# Replacements in an antibody Fv modelled against a Flavobacterium DUF4398 protein

The starting design is an antibody Fv that sits across a helical face of its target, a DUF4398 domain-containing protein from Flavobacterium. Nothing here has been measured: all structures and effects on binding are computed predictions.

Target sequence: MKKFIAVLALLFSVVSFAQKSPVTAAVIKDIEKQKEKIQTELKKNDRNAALATVVALRADVHRLYESASITFAENKEKLRIAEAAYLASGKTEKLIRSQYSDKEIEKSLDEIIKNLNSIKD

Starting design: VH: DVQLVESGGGLVQPGGSRKLSCSASGFTLRNYFLHWVRQAPEKGLEWVAYINQIIGQIYYADTVKGRFTISRDDPKNTLFLQMTSLRSEDTAMYYCVRLRFFPGEPPESFWGQGTTLTVSS VL: DIVMTQATSSVPVTPGESVSISCRSSKSLTIFNGNSRLYWFLQRPGQSPQLLIYRASNRFSGVPDRFSGSGSGTAFTLTISRLEAEDVGVYYCMQGYKLPLTFGAGTKLELK

Predicted structure:
């Protein structure tokens, strides 16, 4: 929980530093809403909702990366920050997928099924 | 399956107008960066225009700025290139292209089959 | 604009040989993380361009390992080892560093 909050705070700080235009501000505002939504969904232990929301957040962060990537010569720092934000969003998704106890039980069942399938071969 | 199909080419007199279409399937067009790229006979490839409506970015090559307008119809999932004040040097095969860049992942590169514009008196 | 130069316009080739295609840019294509924003495309006769190499040296999905890219900064090379007849066509380099995206004039490989 504390690690998710710290990663989301880093994403916010990196994205805010990159903000330079009204259109970019609108995309960043949507990302802030999605961050708040993820925090609420995690507090409610609704992992499936949090996963759906972080996927949408990652799509928006990627669009900021692509905009910065095409205009790189005009703002080298914008590209570096957008890349860092995109990579951090990937880490956030991985943390959501892997940190809940119910997931450990599912992993155990999946491993049993994998073993049974490998014996058939 | 991602598919892009261009249409609307043909023969036009100098000074005339023409609107090219790019019909997209397998994805929602408004969520992606889209480009127009042209290839004149016995010449290389020339980038023409780019649109990302999510962040409001539209760019034109200097050779077409003021004469060409990129637009889209989201319900029809169709991209347009409106061309005016056409010149003989606008004669080319016109491609609709979906290009996406990622930090560590392979890019996406999807090209239509093209539509030929001939500007001749 | 960044000018992309492919000095050789045509190279006659024989299957089984190795061939190298050069590309130079008027400006360094290196970004903050050391990657070069240089891409190689193949256009076979009657087809649209297809991506072969991205970021100077990475093979795109489905591209055979006989294709390799090298170089950085302003000078780049595409090498085809053990060339096959299906490798004929026009090879373009493209810079993805800044708008406008610009292409080299192309290097045509033709069977002897």
């Amino acid at each position: 929980m504390k690690k998710f909050i710290a990663v989301l705070a880093l994403l916010f700080s990196v994205v805010s530093f990159a903000q330079k235009s009204p259109v970019t501000a609108a995309v960043i505002k949507d990302i802030e809403k999605q961050k708040e939504k993820i925090q609420t969904e995690l507090k409610k232990n609704d992992r499936n909702a949090a996963l759906a929301t972080v996927v949408a957040l990652r799509a928006d962060v990627h669009r900021l990366y692509e905009s910065a990537s095409i205009t790189f010569a005009e703002n080298k720092e914008k590209l570096r920050i957008a890349e860092a934000a995109y990579l951090a969003s990937g880490k956030t998704e991985k943390l959501i997928r892997s940190q809940y106890s119910d997931k450990e039980i599912e992993k155990s069942l999946d491993e049993i099924i994998k073993n049974l399938n490998s014996i058939k071969d | 399956d991602v598919q892009l199909v261009e249409s609307g080419g043909g023969l036009v007199q100098p000074g005339g107008s023409r609107k090219l279409s790019c019909s997209a399937s397998g994805f929602t067009l408004r969520n992606y960066f889209l480009h127009w790229v042209r290839q004149a006979p016995e010449k290389g490839l020339e980038w023409v225009a780019y649109i990302n409506q999510i962040i409001g970015q539209i760019y034109y090559a200097d050779t077409v700025k003021g004469r060409f307008t990129i637009s889209r119809d989201d319900p029809k999932n169709t991209l347009f290139l409106q061309m005016t004040s056409l010149r003989s040097e606008d004669t080319a095969m016109y491609y609709c292209v979906r290009l996406r860049f990622f930090p560590g992942e392979p890019p996406e590169s999807f090209w239509g089959q093209g539509t030929t514009l001939t500007v001749s008196s | 604009d960044i000018v992309m130069t492919q000095a050789t316009s045509s190279v006659p080739v024989t299957p089984g040989e190795s061939v190298s295609i050069s590309c130079r840019s008027s400006k360094s294509l290196t970004i903050f993380n050391g990657n070069s924003r240089l891409y190689w495309f193949l256009q076979r006769p009657g087809q649209s361009p297809q991506l072969l190499i991205y970021r100077a040296s990475n093979r795109f999905s489905g591209v055979p390992d006989r294709f390799s890219g090298s170089g950085s900064g302003t000078a780049f090379t595409l090498t085809i080892s053990r060339l096959e007849a299906e490798d004929v066509g026009v090879y373009y380099c493209m810079q993805g560093y800044k708008l406008p995206l610009t292409f080299g004039a192309g290097t045509k490989l033709e069977l002897k």

Numbering runs sequentially along each chain, without an antibody scheme. Heavy-chain CDR-H2 lies against target Val23, Arg63, Ser67 and Ile70, while CDR-H3 reaches target His62, Tyr65, Glu66, Glu83 and Tyr86. The light-chain loops cover an adjoining stretch that includes target Phe72, Ala73 and Leu79.

## Light-chain p.Phe32Ile

With p.Phe32Ile, predicted affinity falls far below that of the starting design, which remains the incumbent, or best design so far. Light-chain Phe32 rests against target Leu79, Arg80 and Glu83, whereas the variant cannot be placed reliably. A flat ring probably covers these long side chains better than a smaller, branched group.

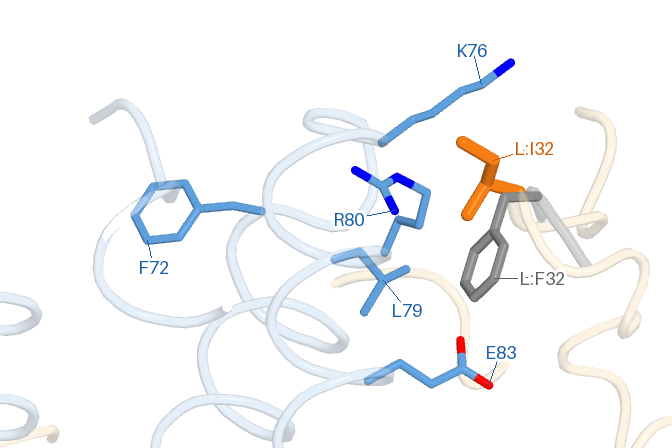
Light-chain p.Phe32Ile, with the old side chain gray, the new one orange, and target residues including Leu79, Arg80 and Glu83 blue. Here and below, any dashes link polar atoms that lie close in one sampled model; only those that persist from model to model count as bonds in the text.

## Heavy-chain p.Ile55Phe

The binder is changed by p.Ile55Phe, and stronger binding is predicted to follow. Heavy-chain Ile55 touches target Val23 and Ser67. Phenylalanine keeps both and adds Val27, Arg63 and Leu64, suggesting that the ring fills a largely nonpolar patch between helices.

Nearby, heavy-chain Tyr59 picks up target Ile70 as heavy-chain Phe33 leaves it. The variant becomes the incumbent.

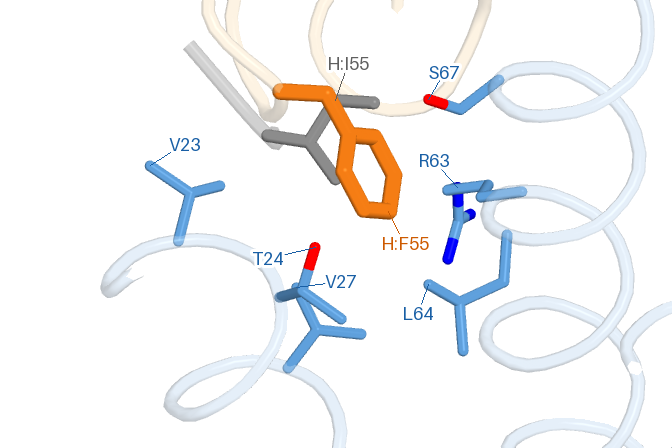
Heavy-chain p.Ile55Phe beside target Val23, Val27, Arg63, Leu64 and Ser67.

## Light-chain p.Ile31Phe

Judged against the incumbent, the p.Ile31Phe variant's modelled hold on the target is looser. Light-chain Ile31 leans on target Phe72, while the new ring meets Ser69, Ala73 and Leu79 instead. Across the interface, heavy-chain Phe55 loses target Val23, Val27 and Arg63, so the added bulk may shift the whole Fv. Isoleucine stays.

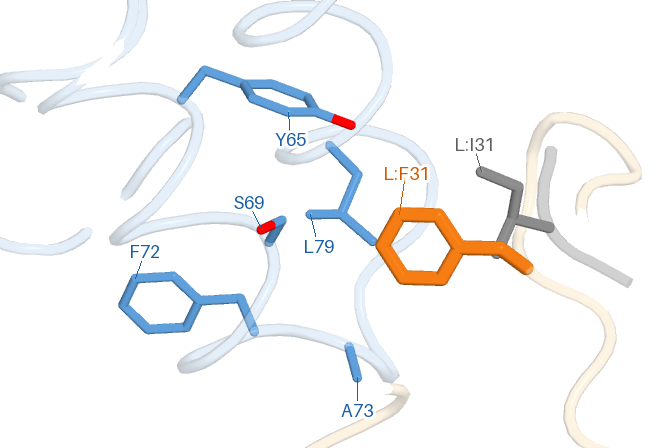
Light-chain p.Ile31Phe with target Ser69, Phe72, Ala73 and Leu79.

## Heavy-chain p.Phe55Tyr with light-chain p.Gly96Asn and p.Lys98Tyr

With p.Phe55Tyr, p.Gly96Asn and p.Lys98Tyr together, predicted affinity improves over the incumbent. Heavy-chain Tyr55 keeps the contacts of phenylalanine. Light-chain Tyr98 meets target Ala73 as lysine does, and light-chain position 96 has no lasting target contact before or after.

The new contacts arise elsewhere: heavy-chain Gln57 reaches target Ile70, heavy-chain Pro103 reaches target Leu87, and heavy-chain Glu105 forms a salt bridge with target Arg58. No single replacement can be credited, and all three pass into the new incumbent.

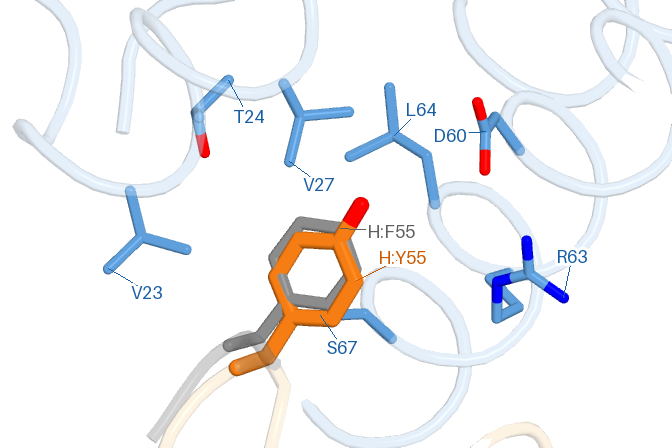
Heavy-chain p.Phe55Tyr among target Val23, Val27, Asp60, Arg63 and Leu64.

## Heavy-chain p.Arg100Tyr

The binder takes p.Arg100Tyr, and the predicted result is severely impaired binding. Heavy-chain Arg100 hydrogen-bonds to target His62 and forms a salt bridge with target Glu66. The variant has no dependable placement and is dropped. Tyrosine lacks the positive charge, and its rigid ring may also fit poorly where a flexible chain lies.

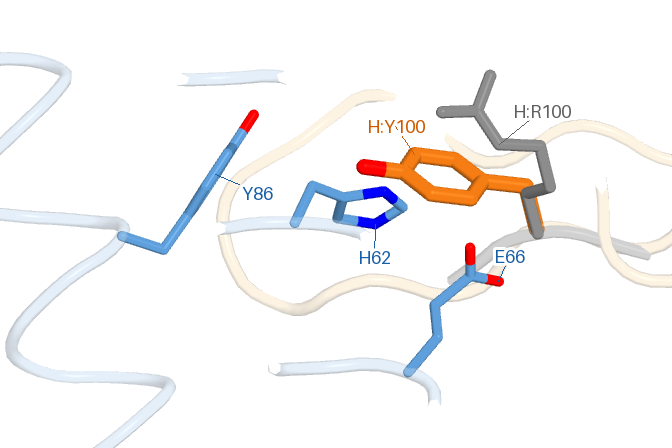
Heavy-chain p.Arg100Tyr laid onto the incumbent's pose, with target His62, Glu66 and Tyr86.

## Heavy-chain p.Asn31Ile and p.Pro103Trp with light-chain p.Phe32Leu

Compared with the incumbent, the variant carrying p.Asn31Ile, p.Pro103Trp and p.Phe32Leu has a far looser predicted hold. In the incumbent, heavy-chain Asn31 only grazes target Arg63, heavy-chain Pro103 nestles among target Tyr65, Glu83, Tyr86 and Leu87, and light-chain Phe32 covers target Phe72, Leu79, Arg80 and Glu83.

No trustworthy arrangement emerges for the variant. Crowding by tryptophan and loss of the light-chain ring are both plausible causes, and none of the replacements is kept.

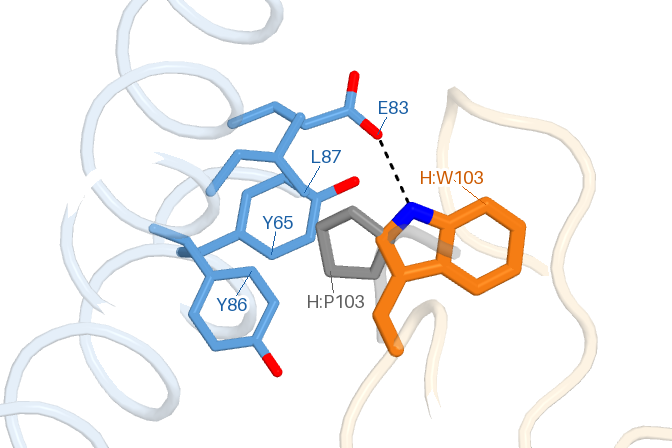
Heavy-chain p.Pro103Trp with target Tyr65, Glu83, Tyr86 and Leu87.

## Heavy-chain p.Pro103Leu

With p.Pro103Leu alone, computed affinity is greatly diminished versus the incumbent. The variant's position is too uncertain to assign contacts. Proline's compact ring probably suits the space by target Tyr65 and Tyr86, and its restricted backbone may hold CDR-H3 in shape. A larger hydrophobic side chain appears to be no substitute, so proline stays.

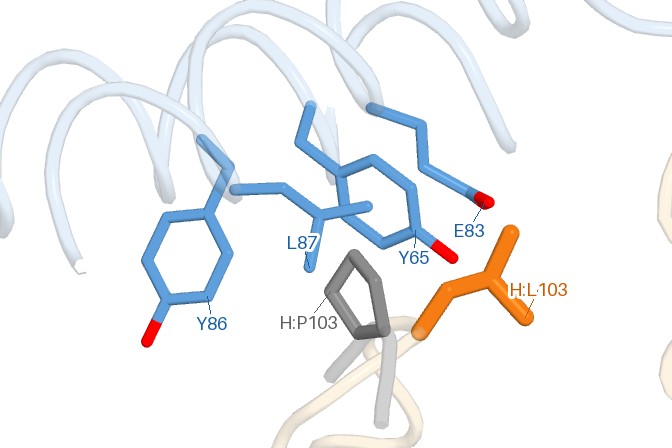
Heavy-chain p.Pro103Leu laid onto the incumbent's pose, near target Tyr65, Glu83, Tyr86 and Leu87.

## Heavy-chain p.Tyr55Val and p.Phe102Trp with light-chain p.Asn33Asp

The binder is changed by p.Tyr55Val, p.Phe102Trp and p.Asn33Asp, and a large loss of predicted binding follows. The variant finds no convincing seat and is set aside.

Valine removes the ring at heavy-chain position 55, and tryptophan enlarges heavy-chain Phe102 where it meets target His62 and Tyr86. Light-chain Asn33 hydrogen-bonds to target Glu83, which aspartate would be expected to repel. These effects cannot be separated.

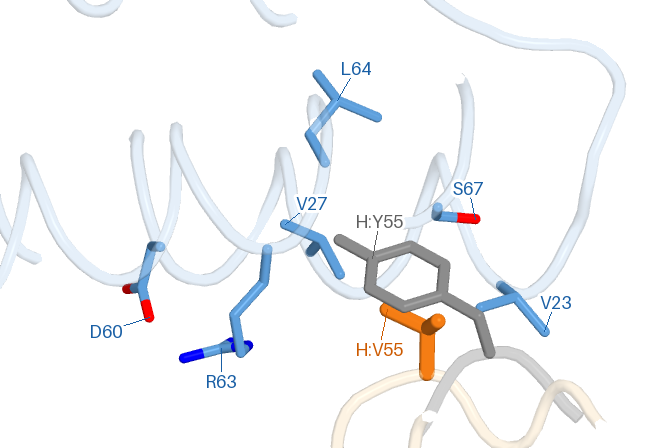
Heavy-chain p.Tyr55Val with target Val23, Val27, Arg63 and Leu64.

## Heavy-chain p.Ile54Gly, p.Tyr55Met and p.Leu99Arg

Against the incumbent, the variant with p.Ile54Gly, p.Tyr55Met and p.Leu99Arg is modelled to hold much more loosely. Methionine keeps the tyrosine's contacts except target Val23. Heavy-chain position 54 stays marginal, and heavy-chain Arg99 makes no steady contact where leucine brushes target Glu66.

Heavy-chain Arg100 loses its hydrogen bond to target His62, and heavy-chain Gln57 and Tyr59 leave target Ile70. New contacts with target Thr71 and Glu66 apparently do not compensate. The cause is not isolated, and the incumbent stands.

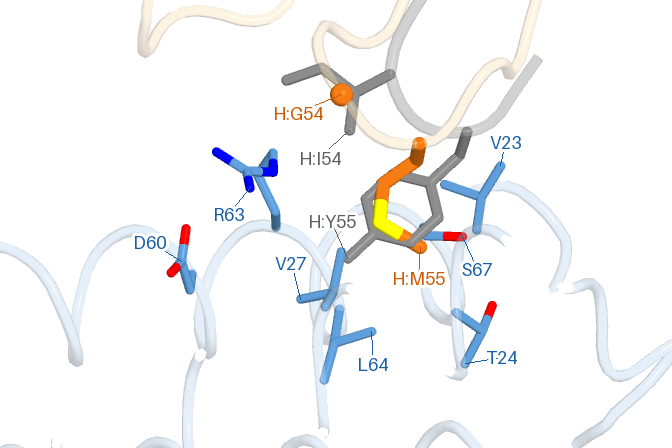
Heavy-chain p.Tyr55Met and p.Ile54Gly with target Val23, Val27, Arg63 and Leu64.

## Heavy-chain p.Arg100Ile

With p.Arg100Ile, predicted affinity is diminished versus the incumbent. Isoleucine only skims target His62 and Glu66, giving up arginine's hydrogen bond and salt bridge. The setback is smaller than with tyrosine, which suggests that shape matters here as well as charge. Arginine is retained.

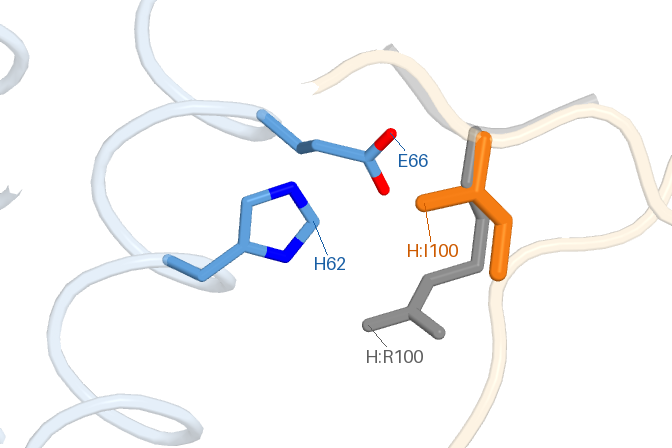
Heavy-chain p.Arg100Ile beside target His62 and Glu66.

## Heavy-chain p.Phe33Val, p.Arg100Asn and p.Phe101Ile

The binder receives p.Phe33Val, p.Arg100Asn and p.Phe101Ile, and modelled binding is heavily impaired. In the incumbent, heavy-chain Phe33 lies against target Arg63 and Glu66, and the backbone of heavy-chain Phe101 hydrogen-bonds to target His62.

The variant cannot be positioned with confidence and is discarded. Short, neutral asparagine cannot supply arginine's salt bridge, though the loss of either ring may contribute too.

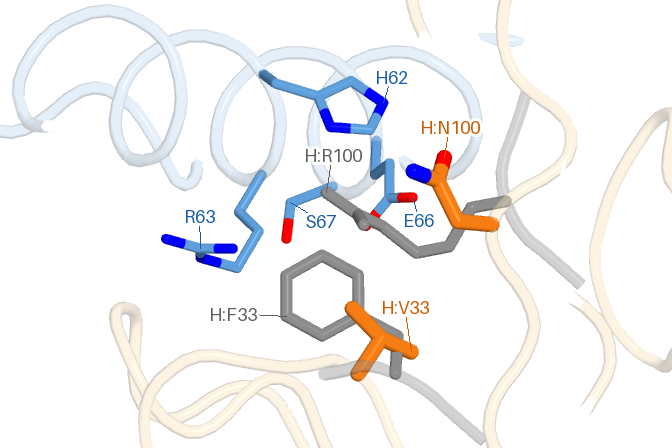
Heavy-chain p.Arg100Asn and p.Phe33Val with target His62, Arg63, Glu66 and Ser67.

## Heavy-chain p.Asn31Trp, p.Tyr55Asn and p.Tyr59Trp

Judged against the incumbent, the variant with p.Asn31Trp, p.Tyr55Asn and p.Tyr59Trp has a far weaker predicted grip. Bulky tryptophans replace residues beside target Arg63 and Ile70, while a small amide replaces the ring by target Val27 and Leu64. Without a reliable bound structure, contacts cannot show which matters most. None is carried forward.

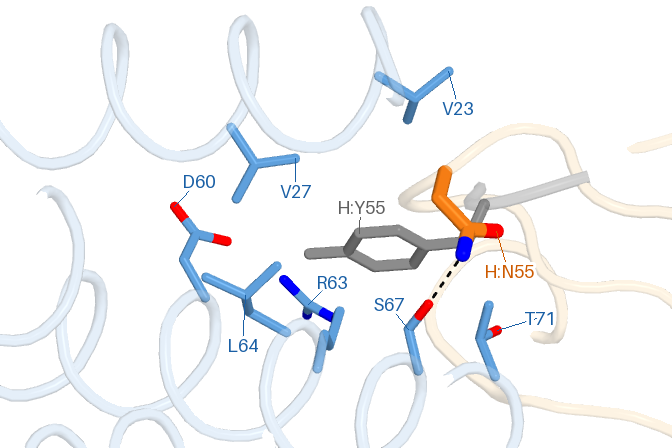
Heavy-chain p.Tyr55Asn with target Val23, Val27, Leu64, Ser67 and Thr71.

## Heavy-chain p.Tyr55Asn

With p.Tyr55Asn by itself, expected affinity drops far below the incumbent's. Asparagine keeps target Val23 but loses Val27, Arg63, Leu64 and Ser67. Heavy-chain Gln57 also loses its hydrogen bonds to target Ser67.

The ring probably both fills the patch and positions the rest of CDR-H2. This replacement alone could account for the previous variant's result, although that does not clear the tryptophans. Tyrosine stays.

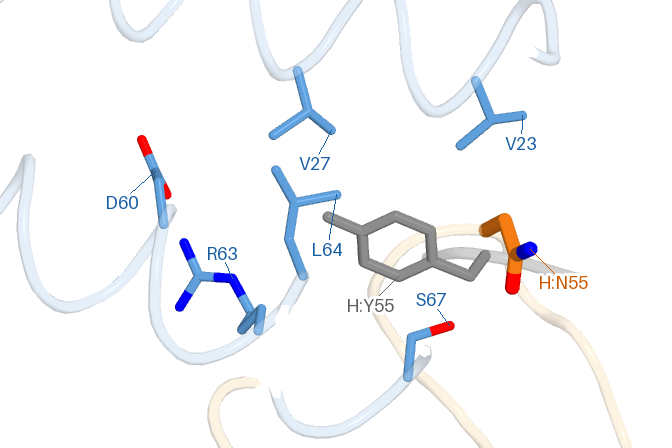
Heavy-chain p.Tyr55Asn with target Val23, Val27, Arg63, Leu64 and Ser67.

## Heavy-chain p.Tyr59Ile

The binder is changed by p.Tyr59Ile, and weaker binding is predicted. Heavy-chain Tyr59 presses on target Ile70, which isoleucine scarcely reaches. Heavy-chain Gln57 also loses its packing against target Ser67 and Ile70 and its hydrogen bond to the Ser67 backbone. The ring's reach seems to support this edge of the interface, and tyrosine is kept.

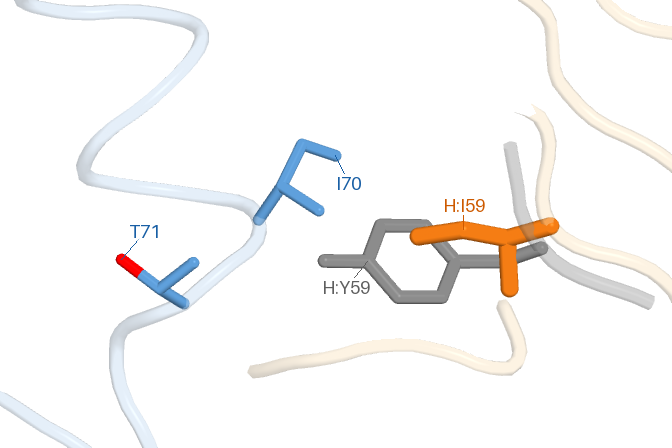
Heavy-chain p.Tyr59Ile beside target Ile70 and Thr71.

## The final design

The best design overall carries heavy-chain p.Ile55Tyr, reached through phenylalanine, with light-chain p.Gly96Asn and p.Lys98Tyr. Its predicted binding is far better than that of the starting design, though confidence in the modelled interface is only moderate.

Final sequence: VH: DVQLVESGGGLVQPGGSRKLSCSASGFTLRNYFLHWVRQAPEKGLEWVAYINQIYGQIYYADTVKGRFTISRDDPKNTLFLQMTSLRSEDTAMYYCVRLRFFPGEPPESFWGQGTTLTVSS VL: DIVMTQATSSVPVTPGESVSISCRSSKSLTIFNGNSRLYWFLQRPGQSPQLLIYRASNRFSGVPDRFSGSGSGTAFTLTISRLEAEDVGVYYCMQNYYLPLTFGAGTKLELK

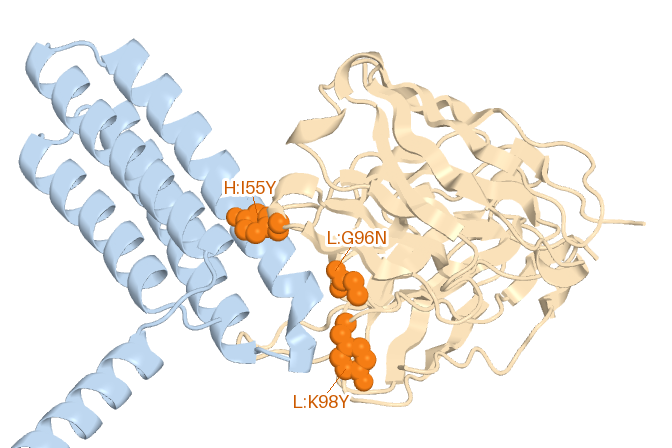
The whole final complex, with the target pale blue, the binder pale orange, and side chains that differ from the start as orange spheres.

## What this target wants from a binder

The predictions favor an aromatic ring at heavy-chain position 55, covering the patch around target Val23, Val27 and Leu64. They also favor heavy-chain Arg100 for polar pairing with target His62 and Glu66, compact heavy-chain Pro103 by target Tyr65 and Tyr86, and heavy-chain Tyr59 reaching target Ile70. Light-chain position 32 does better with phenylalanine against target Leu79, Arg80 and Glu83, while light-chain position 31 does better with isoleucine against target Phe72. Light-chain Asn96 and Tyr98 are supported only as part of a combination.

The predictions argue against trading the rings at heavy-chain positions 55 and 59 or light-chain position 32 for smaller side chains, and against removing the charge at heavy-chain position 100. They likewise disfavor extra bulk at heavy-chain position 103 or light-chain position 31.